# Designing a minibinder against MlrA

This site on MlrA, an HTH-type transcriptional regulator from Escherichia coli, sets exposed leucines and a proline among charged side chains. A binder has to cover the greasy patches while leaving each nearby charge either a partner or access to water.

Target sequence: MALYTIGEVALLCDINPVTLRAWQRRYGLLKPQRTDGGHRLFNDADIDRIREIKRWIDNGVQVSKVKMLLSNENVDVQNGWRDQQETLLTYLQSGNLHSLRTWIKERGQDYPAQTLTTHLFIPLRRRLQCQQPTLQALLAILDGVLINYIAICLASARKKQGKDALVVGWNIQDTTRLWLEGWIASQQGWRIDVLAHSLNQLRPELFEGRTLLVWCGENRTSAQQQQLTSWQEQGHDIFPLGI

Starting minibinder, 75 residues: SRLTPEERREFRRYLRRFIRAARRNPELARYLEYLANEKGSRVFPEFFSLDPEVQAAVMRRALREMKRLLRREDR

Predicted starting complex, target first:
């Protein structure tokens, strides 16, 4: 019977070990064995369970419902990402900021940042990016609530062990997307500070002693990619974020 | 040039084989420690933050090395 360490599972399942620890510790979805030294060991059934959890979460199923699905209980799985996007829009339209903040916090506790960003926040924000005054106001409200929530998450994450990094935008206009990328990075083992302004001229020498995580927008230019390679060859600790 | 689903399946298949072999072979165990970095899951955040194309290149290189080491062990 094969047993796997958390690092091996991370590679086998393509899941950050930080996420795996959260699934076990915070959500109780996994019950791995422990060594005498306290290290987690996973068997093949655990691997299958991890893949199943990932599939359900990627399809928009809430963590609590995933737990019930793993126990073969009857579950209504009609809540997909489209339904959650419509729910978020309903909270925005209500004008009740307290309820909106609470709902977003609950999502942040139930899903990885990358999953929420990809399937909930980017798609809904794209629908709100319109030159209609009402939609612009809803987007502004959502962005304010998101940045505030993410800042709290980043502050909490900085209290844990991790590698220090600065998240910076390079020739971008979407500040909220920068915070979303920083939030994702914070769940991947980085201790993140997000720089307030996008920079047109990035100068890594001003940030020596810290890793730079650079968001270049959805499509890095060839010039940006060449410059990043050059900085890395010069010995700067600098990496692109996202796609 | 992201990893295709087929490449991911191949990587997982060979990684399982490699892990089993590494339990009995210290050379393979050393490479597995380098590759999977058990304690460094919180210290190896760079991999999971990499561009998907760069991740693919790293995984393709790892797959080639695992295949090479497995062939030597079969002798």
């Amino acid at each position: 019977m094969a047993l796997y360490t958390i690092g091996e599972v991370a590679l086998l399942c393509d899941i950050n070990p930080v996420t795996l620890r959260a699934w076990q510790r915070r959500y109780g979805l996994l019950k791995p064995q422990r060594t005498d030294g306290g290290h987690r060991l996973f068997n093949d059934a655990d691997i299958d369970r991890i893949r199943e959890i990932k599939r359900w979460i990627d399809n928009g199923v809430q963590v609590s419902k995933v737990k019930m699905l793993l126990s073969n209980e009857n579950v209504d799985v009609q809540n997909g990402w489209r339904d959650q996007q419509e729910t978020l829009l309903t909270y925005l339209q209500s004008g009740n900021l307290h309820s909106l903040r609470t709902w977003i916090k609950e999502r942040g506790q139930d899903y990885p940042a990358q999953t929420l960003t990809t399937h909930l926040f980017i798609p809904l924000r794209r629908r709100l990016q319109c030159q209609q005054p009402t939609l612009q106001a809803l987007l502004a409200i959502l962005d304010g609530v998101l940045i505030n929530y993410i800042a709290i998450c980043l502050a909490s994450a900085r209290k844990k062990q991790g590698k220090d990094a600065l998240v910076v935008g390079w020739n971008i206009q979407d500040t909220t997307r920068l915070w979303l990328e920083g939030w994702i990075a914070s769940q991947q083992g980085w201790r993140i500070d997000v720089l307030a302004h996008s920079l047109n001229q990035l100068r890594p020498e001003l940030f020596e002693g810290r890793t730079l995580l650079v968001w270049c927008g959805e499509n890095r230019t060839s010039a940006q990619q060449q410059q990043l390679t050059s900085w890395q060859e010069q010995g700067h600790d600098i990496f692109p974020l996202g796609i | 040039s992201r990893l295709t689903p087929e490449e991911r399946r191949e990587f997982r298949r060979y990684l399982r084989r490699f892990i089993r072999a590494a339990r009995r072979n210290p050379e393979l165990a050393r490479y597995l420690e380098y590759l999977a970095n058990e304690k460094g899951s919180r210290v190896f955040p760079e991999f999971f933050s990499l561009d998907p194309e760069v991740q693919a290149a790293v995984m393709r290189r790892a797959l080639r090395e695992m295949k090479r080491l497995l062939r030597r062990e079969d002798r």

All structures and binding effects here come from computational prediction, not from experiments. Each mutant is built on the best design so far, called the reference, and compared with it. Swapped residues always belong to the binder, and the partners they touch belong to the target.

## Helix 2 and the following loop

Binder Ala36 rests against target Gly7 and Glu8, while binder Asn37 has no lasting partner. Is binding preserved, improved, or reduced following alanine 36 to threonine and asparagine 37 to aspartate?

Prediction: Preserved, so the reference stays. Thr36 touches the same pair and Asp37 remains free, suggesting that the swaps either matter little or cancel.

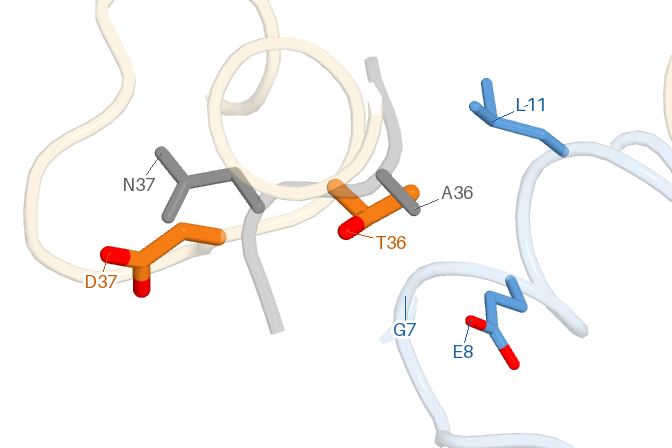
Alanine 36 to threonine and asparagine 37 to aspartate, with old side chains gray, new ones orange, and target Gly7, Glu8 and Leu11 blue. Here and below, any dashes link polar atoms that lie close in one sampled model; a bond that most other predictions lack is treated as absent in the text.

Binder Gln55, in helix 4, makes no steady contact. How does alanine 36 to threonine fare when paired with glutamine 55 to arginine?

Prediction: It fares better and becomes the reference. Thr36 keeps its partners, and Arg55 finds none. Binder Glu38 gains a salt bridge to target Arg21, and binder Phe44 meets target Pro17. These may explain the gain, though neither swap is isolated.

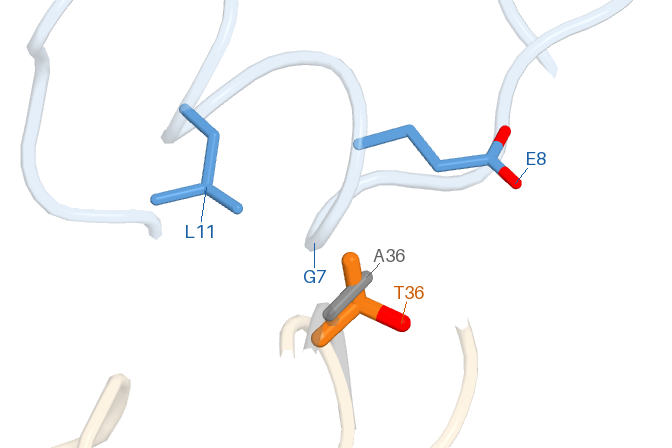
Alanine 36 to threonine, with target Gly7, Glu8 and Leu11.

## Around helices 3 and 4

Binder Glu38 touches target Pro17 and Arg21, while binder Phe48 covers target Ala10 and Asp14 through Pro17. Could glutamate 38 to alanine and phenylalanine 48 to tyrosine cost the binder some grip?

Prediction: Yes, the grip loosens greatly. The binder shifts, Ala38 has no partner, and Tyr48 lies against target Gln188 instead. Losing the salt bridge, adding a hydroxyl to a snugly packed ring, or both could be responsible.

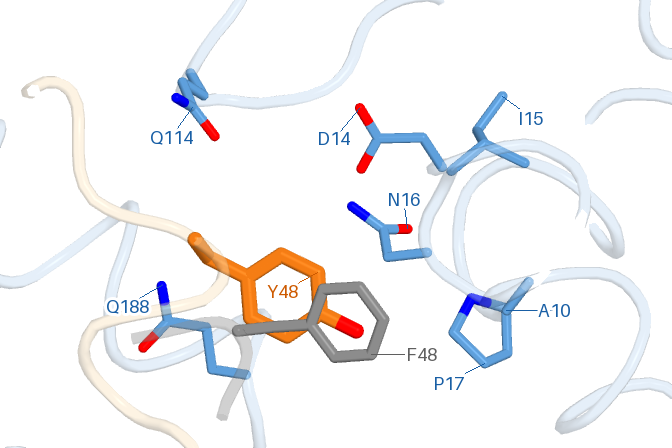
Phenylalanine 48 to tyrosine, with target Ala10, Asp14 through Pro17, Gln114 and Gln188.

Binder Met59, like Asn37, has no regular partner. Is binding preserved, improved, or reduced following asparagine 37 to aspartate and methionine 59 to lysine?

Prediction: Reduced. Lys59 forms a salt bridge with target Asp14, but binder Glu38 loses its bridge to target Arg21. An extra negative charge beside Glu38 may unsettle that loop.

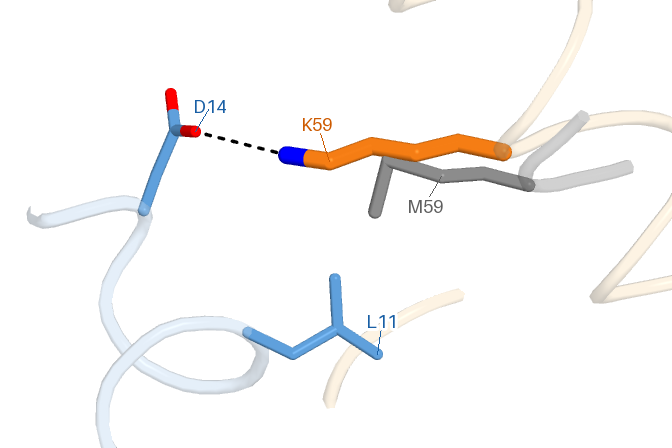
Methionine 59 to lysine, with target Leu11 and Asp14.

Binder Ala29 has no steady contact, whereas Pro45 leans on target Trp190. How does the mutant with alanine 29 to arginine and proline 45 to alanine fare?

Prediction: It fares worse. Arg29 stays free, and Ala45 only grazes target Asn16. Binder Arg16 loses its links to target Tyr4 and Asp44, and binder Arg23 its hydrogen bond to target Leu3. Proline's rigidity may help seat the binder, but Arg29 could also contribute to the loss.

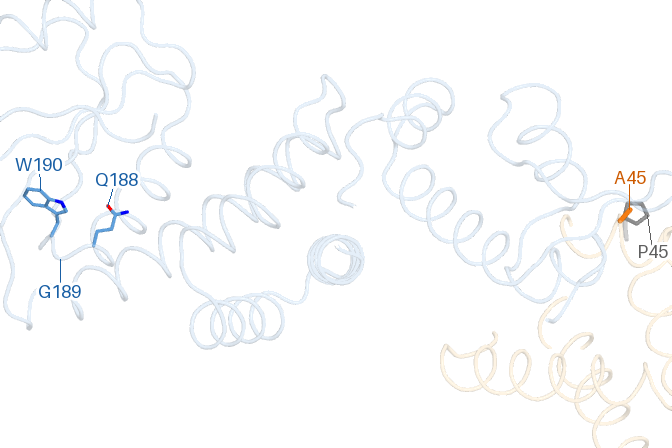
Proline 45 to alanine, with target Gln188, Gly189 and Trp190.

Next to Pro45, binder Glu46 pairs with target Lys163 and touches Trp190 and Phe239. Could proline 45 to arginine and glutamate 46 to leucine weaken the hold?

Prediction: Yes, it weakens. Arg45 merely brushes target Gln188 and Trp190. Leu46 keeps the aromatic neighbours but cannot form a salt bridge, and binder Arg23 loses its bridge to target Glu8. The missing charge pairs and proline are plausible causes.

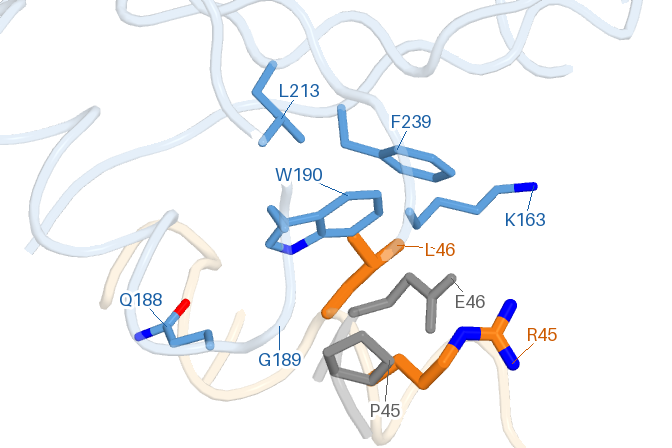
Proline 45 to arginine and glutamate 46 to leucine, with target residues including Lys163, Gln188, Trp190 and Phe239.

## Facing the target's first helix

Binder Leu3 has no lasting contact, and Thr36 sits on target Gly7 and Glu8. Is binding preserved, improved, or reduced following leucine 3 to methionine and threonine 36 to alanine?

Prediction: Reduced. Contacts at both positions are unchanged, but binder Glu38 loses its bridge, Phe44 leaves target Pro17, and Phe48 leaves target Ala10. Threonine may help position these binder residues, although Met3 clouds the comparison.

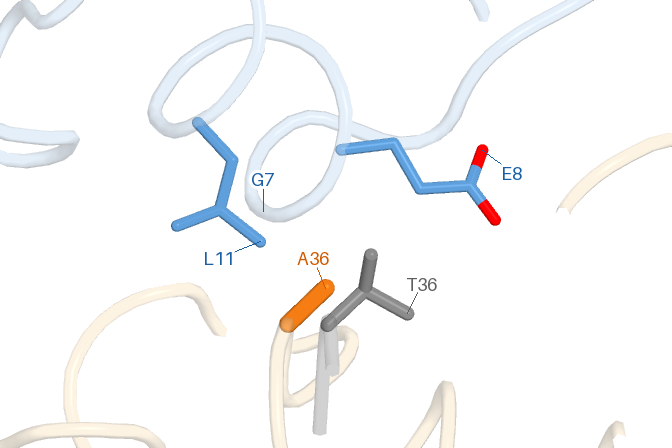
Threonine 36 to alanine, with target Gly7, Glu8 and Leu11.

Binder Phe11 skims target Leu11, while binder Arg23 pairs with target Glu8 and hydrogen-bonds to the backbone of target Leu3. How do phenylalanine 11 to tyrosine and arginine 23 to valine fare together?

Prediction: Far worse. The binder can no longer be placed reliably. Valine can make neither of arginine's polar links, a likely cause, though Tyr11 may share the blame.

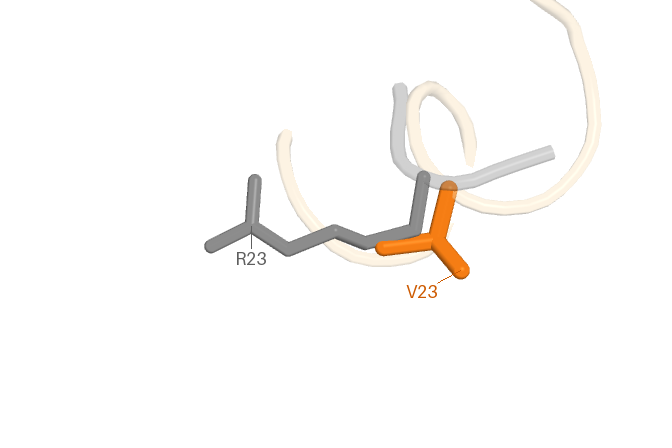
Arginine 23 to valine, with the old binder overlaid on the new pose and no target residue near enough to draw.

Binder Leu15 nestles against target Leu11 and Leu12, while binder Val43 has no steady partner. Could leucine 15 to tryptophan and valine 43 to tryptophan cost some grip?

Prediction: Yes, a great deal, and no trustworthy complex emerges. Tryptophan may be too bulky for the leucine patch, or may distort the loop at position 43.

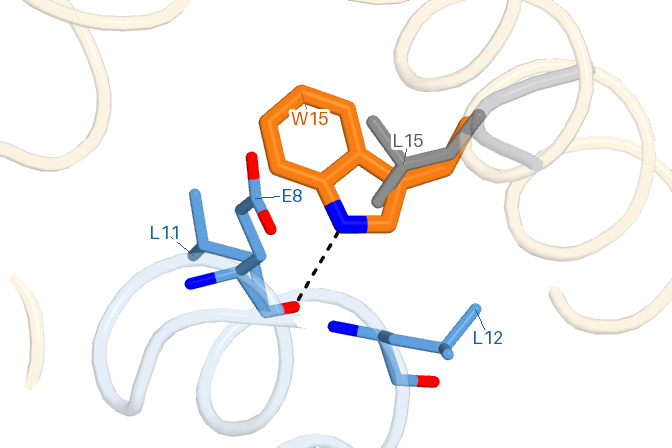
Leucine 15 to tryptophan, with target Glu8, Leu11 and Leu12.

Binder Ile19, a turn from Arg23, contacts target Tyr4, Glu8 and Leu12. Is binding preserved, improved, or reduced following isoleucine 19 to arginine and arginine 23 to tyrosine?

Prediction: Sharply reduced, with the binder's position uncertain. The swaps probably put a charge into greasy packing while removing the established salt bridge to target Glu8.

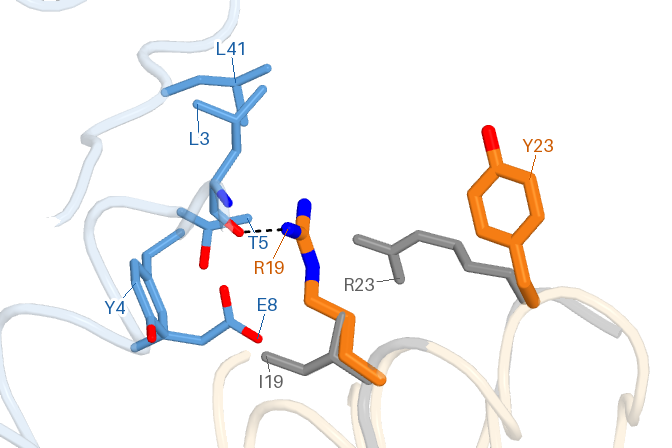
Isoleucine 19 to arginine and arginine 23 to tyrosine, with the old binder overlaid on the new pose beside target Leu3, Tyr4, Thr5, Glu8 and Leu41.

Binder Ile19 and Thr36 both touch target Glu8. How does the mutant with isoleucine 19 to methionine and threonine 36 to arginine fare?

Prediction: It fares far worse and finds no dependable placement. Arginine may not fit against target Gly7, and flexible methionine may pack less well than isoleucine.

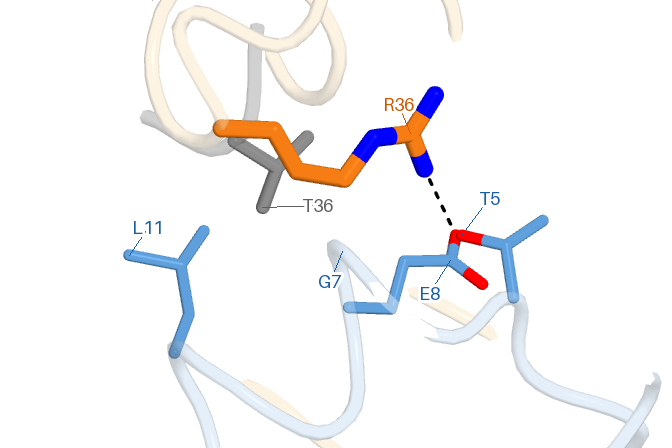
Threonine 36 to arginine, with target Thr5, Gly7, Glu8 and Leu11.

## The loops and the charged rim

Binder Leu50 only grazes target Phe239, and binder Met59 has no steady partner. Could leucine 50 to serine and methionine 59 to lysine loosen the grip?

Prediction: No, the grip tightens, and this becomes the reference. The binder shifts, Ser50 lightly touches target Gln114, Glu181 and Gly242, and Lys59 again pairs with target Asp14. Binder Phe47 gains target Leu11, and binder Arg42 gains target Asp237 and Phe239. Since Lys59 also appears in a weaker mutant alongside Asp37, any benefit from its bridge seems to depend on context.

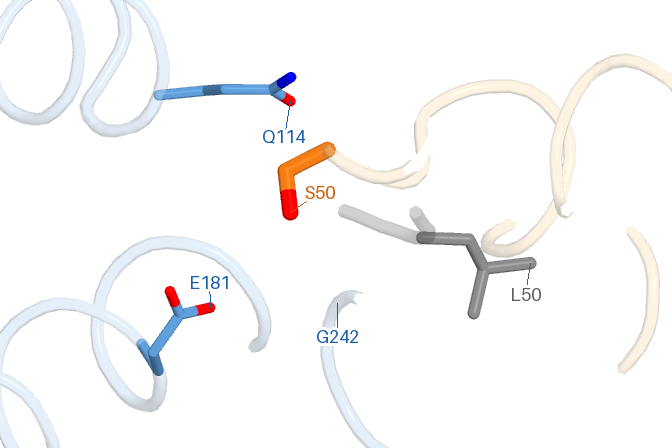
Leucine 50 to serine, with the old binder overlaid on the new pose beside target Gln114, Glu181 and Gly242.

Binder Arg16 hydrogen-bonds to target Tyr4 and pairs with Asp44, while binder Arg42 holds target Asp237 and Phe239. Is binding preserved, improved, or reduced following arginine 16 to asparagine and arginine 42 to lysine?

Prediction: Reduced. Asn16 keeps only the hydrogen bond, and Lys42 turns to the backbone of target Gln161. The pose shifts, and binder Phe44 leaves target Leu11 and Pro17. The lost bridges and packing may both matter.

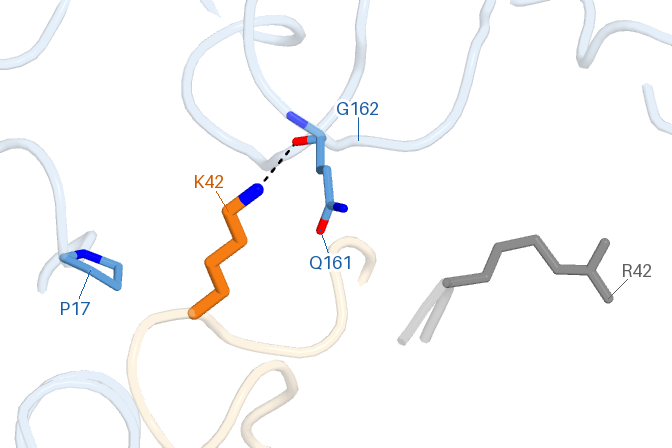
Arginine 42 to lysine, with the old binder overlaid on the new pose beside target Pro17, Gln161 and Gly162.

Neither Val43 nor Ala57 of the binder steadily touches the target. How do valine 43 to glycine and alanine 57 to arginine fare?

Prediction: Slightly better, making this the reference. Neither new residue finds a partner, binder Arg42 loses target Asp237 and Phe239, and binder Pro45 leaves target Trp190. The contacts do not explain the gain.

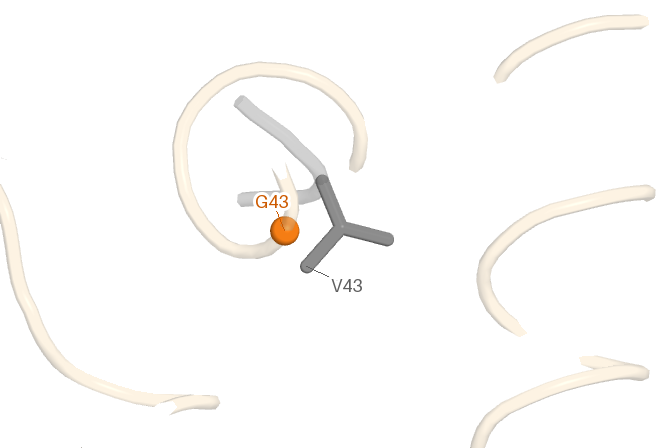
Valine 43 to glycine, with no target residue near enough to draw.

## Helix 2 against target Glu8

Binder Leu32 lies against target Glu8, and binder Thr36 against target Gly7 and Glu8. Could leucine 32 to histidine and threonine 36 to histidine cost some grip?

Prediction: Yes, the grip loosens greatly. His32 hydrogen-bonds to target Glu8 and His36 adds target Leu11 to its contacts, but binder Phe44 loses target Ala10 and Leu11. The polar rings may crowd out more useful packing.

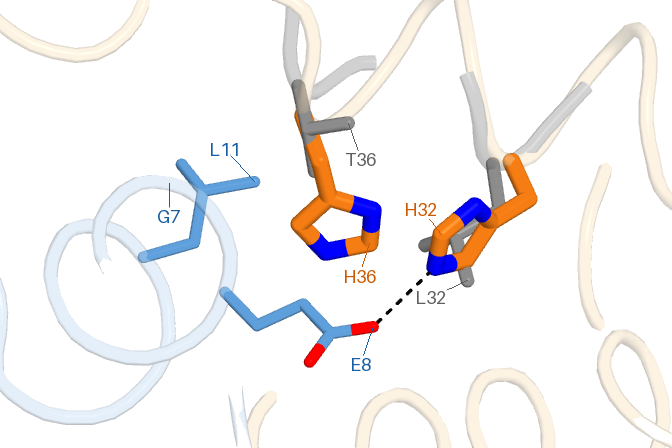
Leucine 32 to histidine and threonine 36 to histidine, with the old binder overlaid on the new pose beside target Gly7, Glu8 and Leu11.

## The whole interface

The best design carries Thr36, Gly43, Ser50, Arg55, Arg57 and Lys59. It is predicted to bind far better than the start, with a confidently modelled interface.

Final sequence: SRLTPEERREFRRYLRRFIRAARRNPELARYLEYLTNEKGSRGFPEFFSSDPEVRARVKRRALREMKRLLRREDR

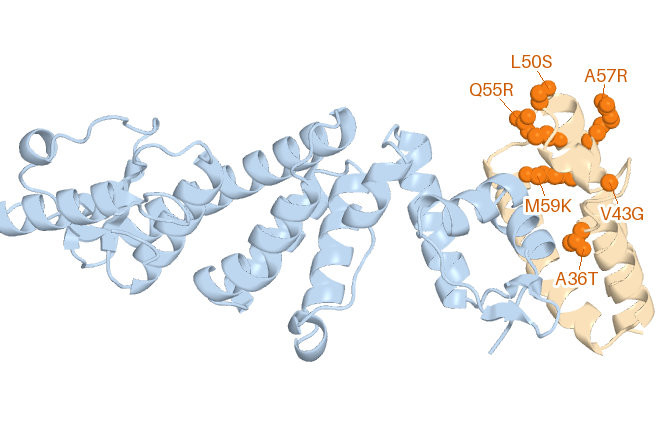
The final complex, with the target pale blue, the binder pale orange, and side chains that differ from the start as orange spheres.

The predictions favor a hydrophobic centre: aliphatic binder Leu15 and Ile19 around target Leu12, Leu32 and a compact Thr36 against target Glu8, and aromatic Phe44, Phe47 and Phe48 over the patch spanning target Leu11 and Pro17. Around it they favor complementary charges, with binder Arg16, Arg23, Glu38 and Lys59 meeting target Asp44, Glu8, Arg21 and Asp14, respectively.

They disfavor mutants with bulky or charged replacements at binder positions 15, 19, 32 and 36, tyrosine at 48, or loss of Pro45 or the charges at 16, 23 and 38. Because the swaps come in pairs, each single-position warning remains an inference.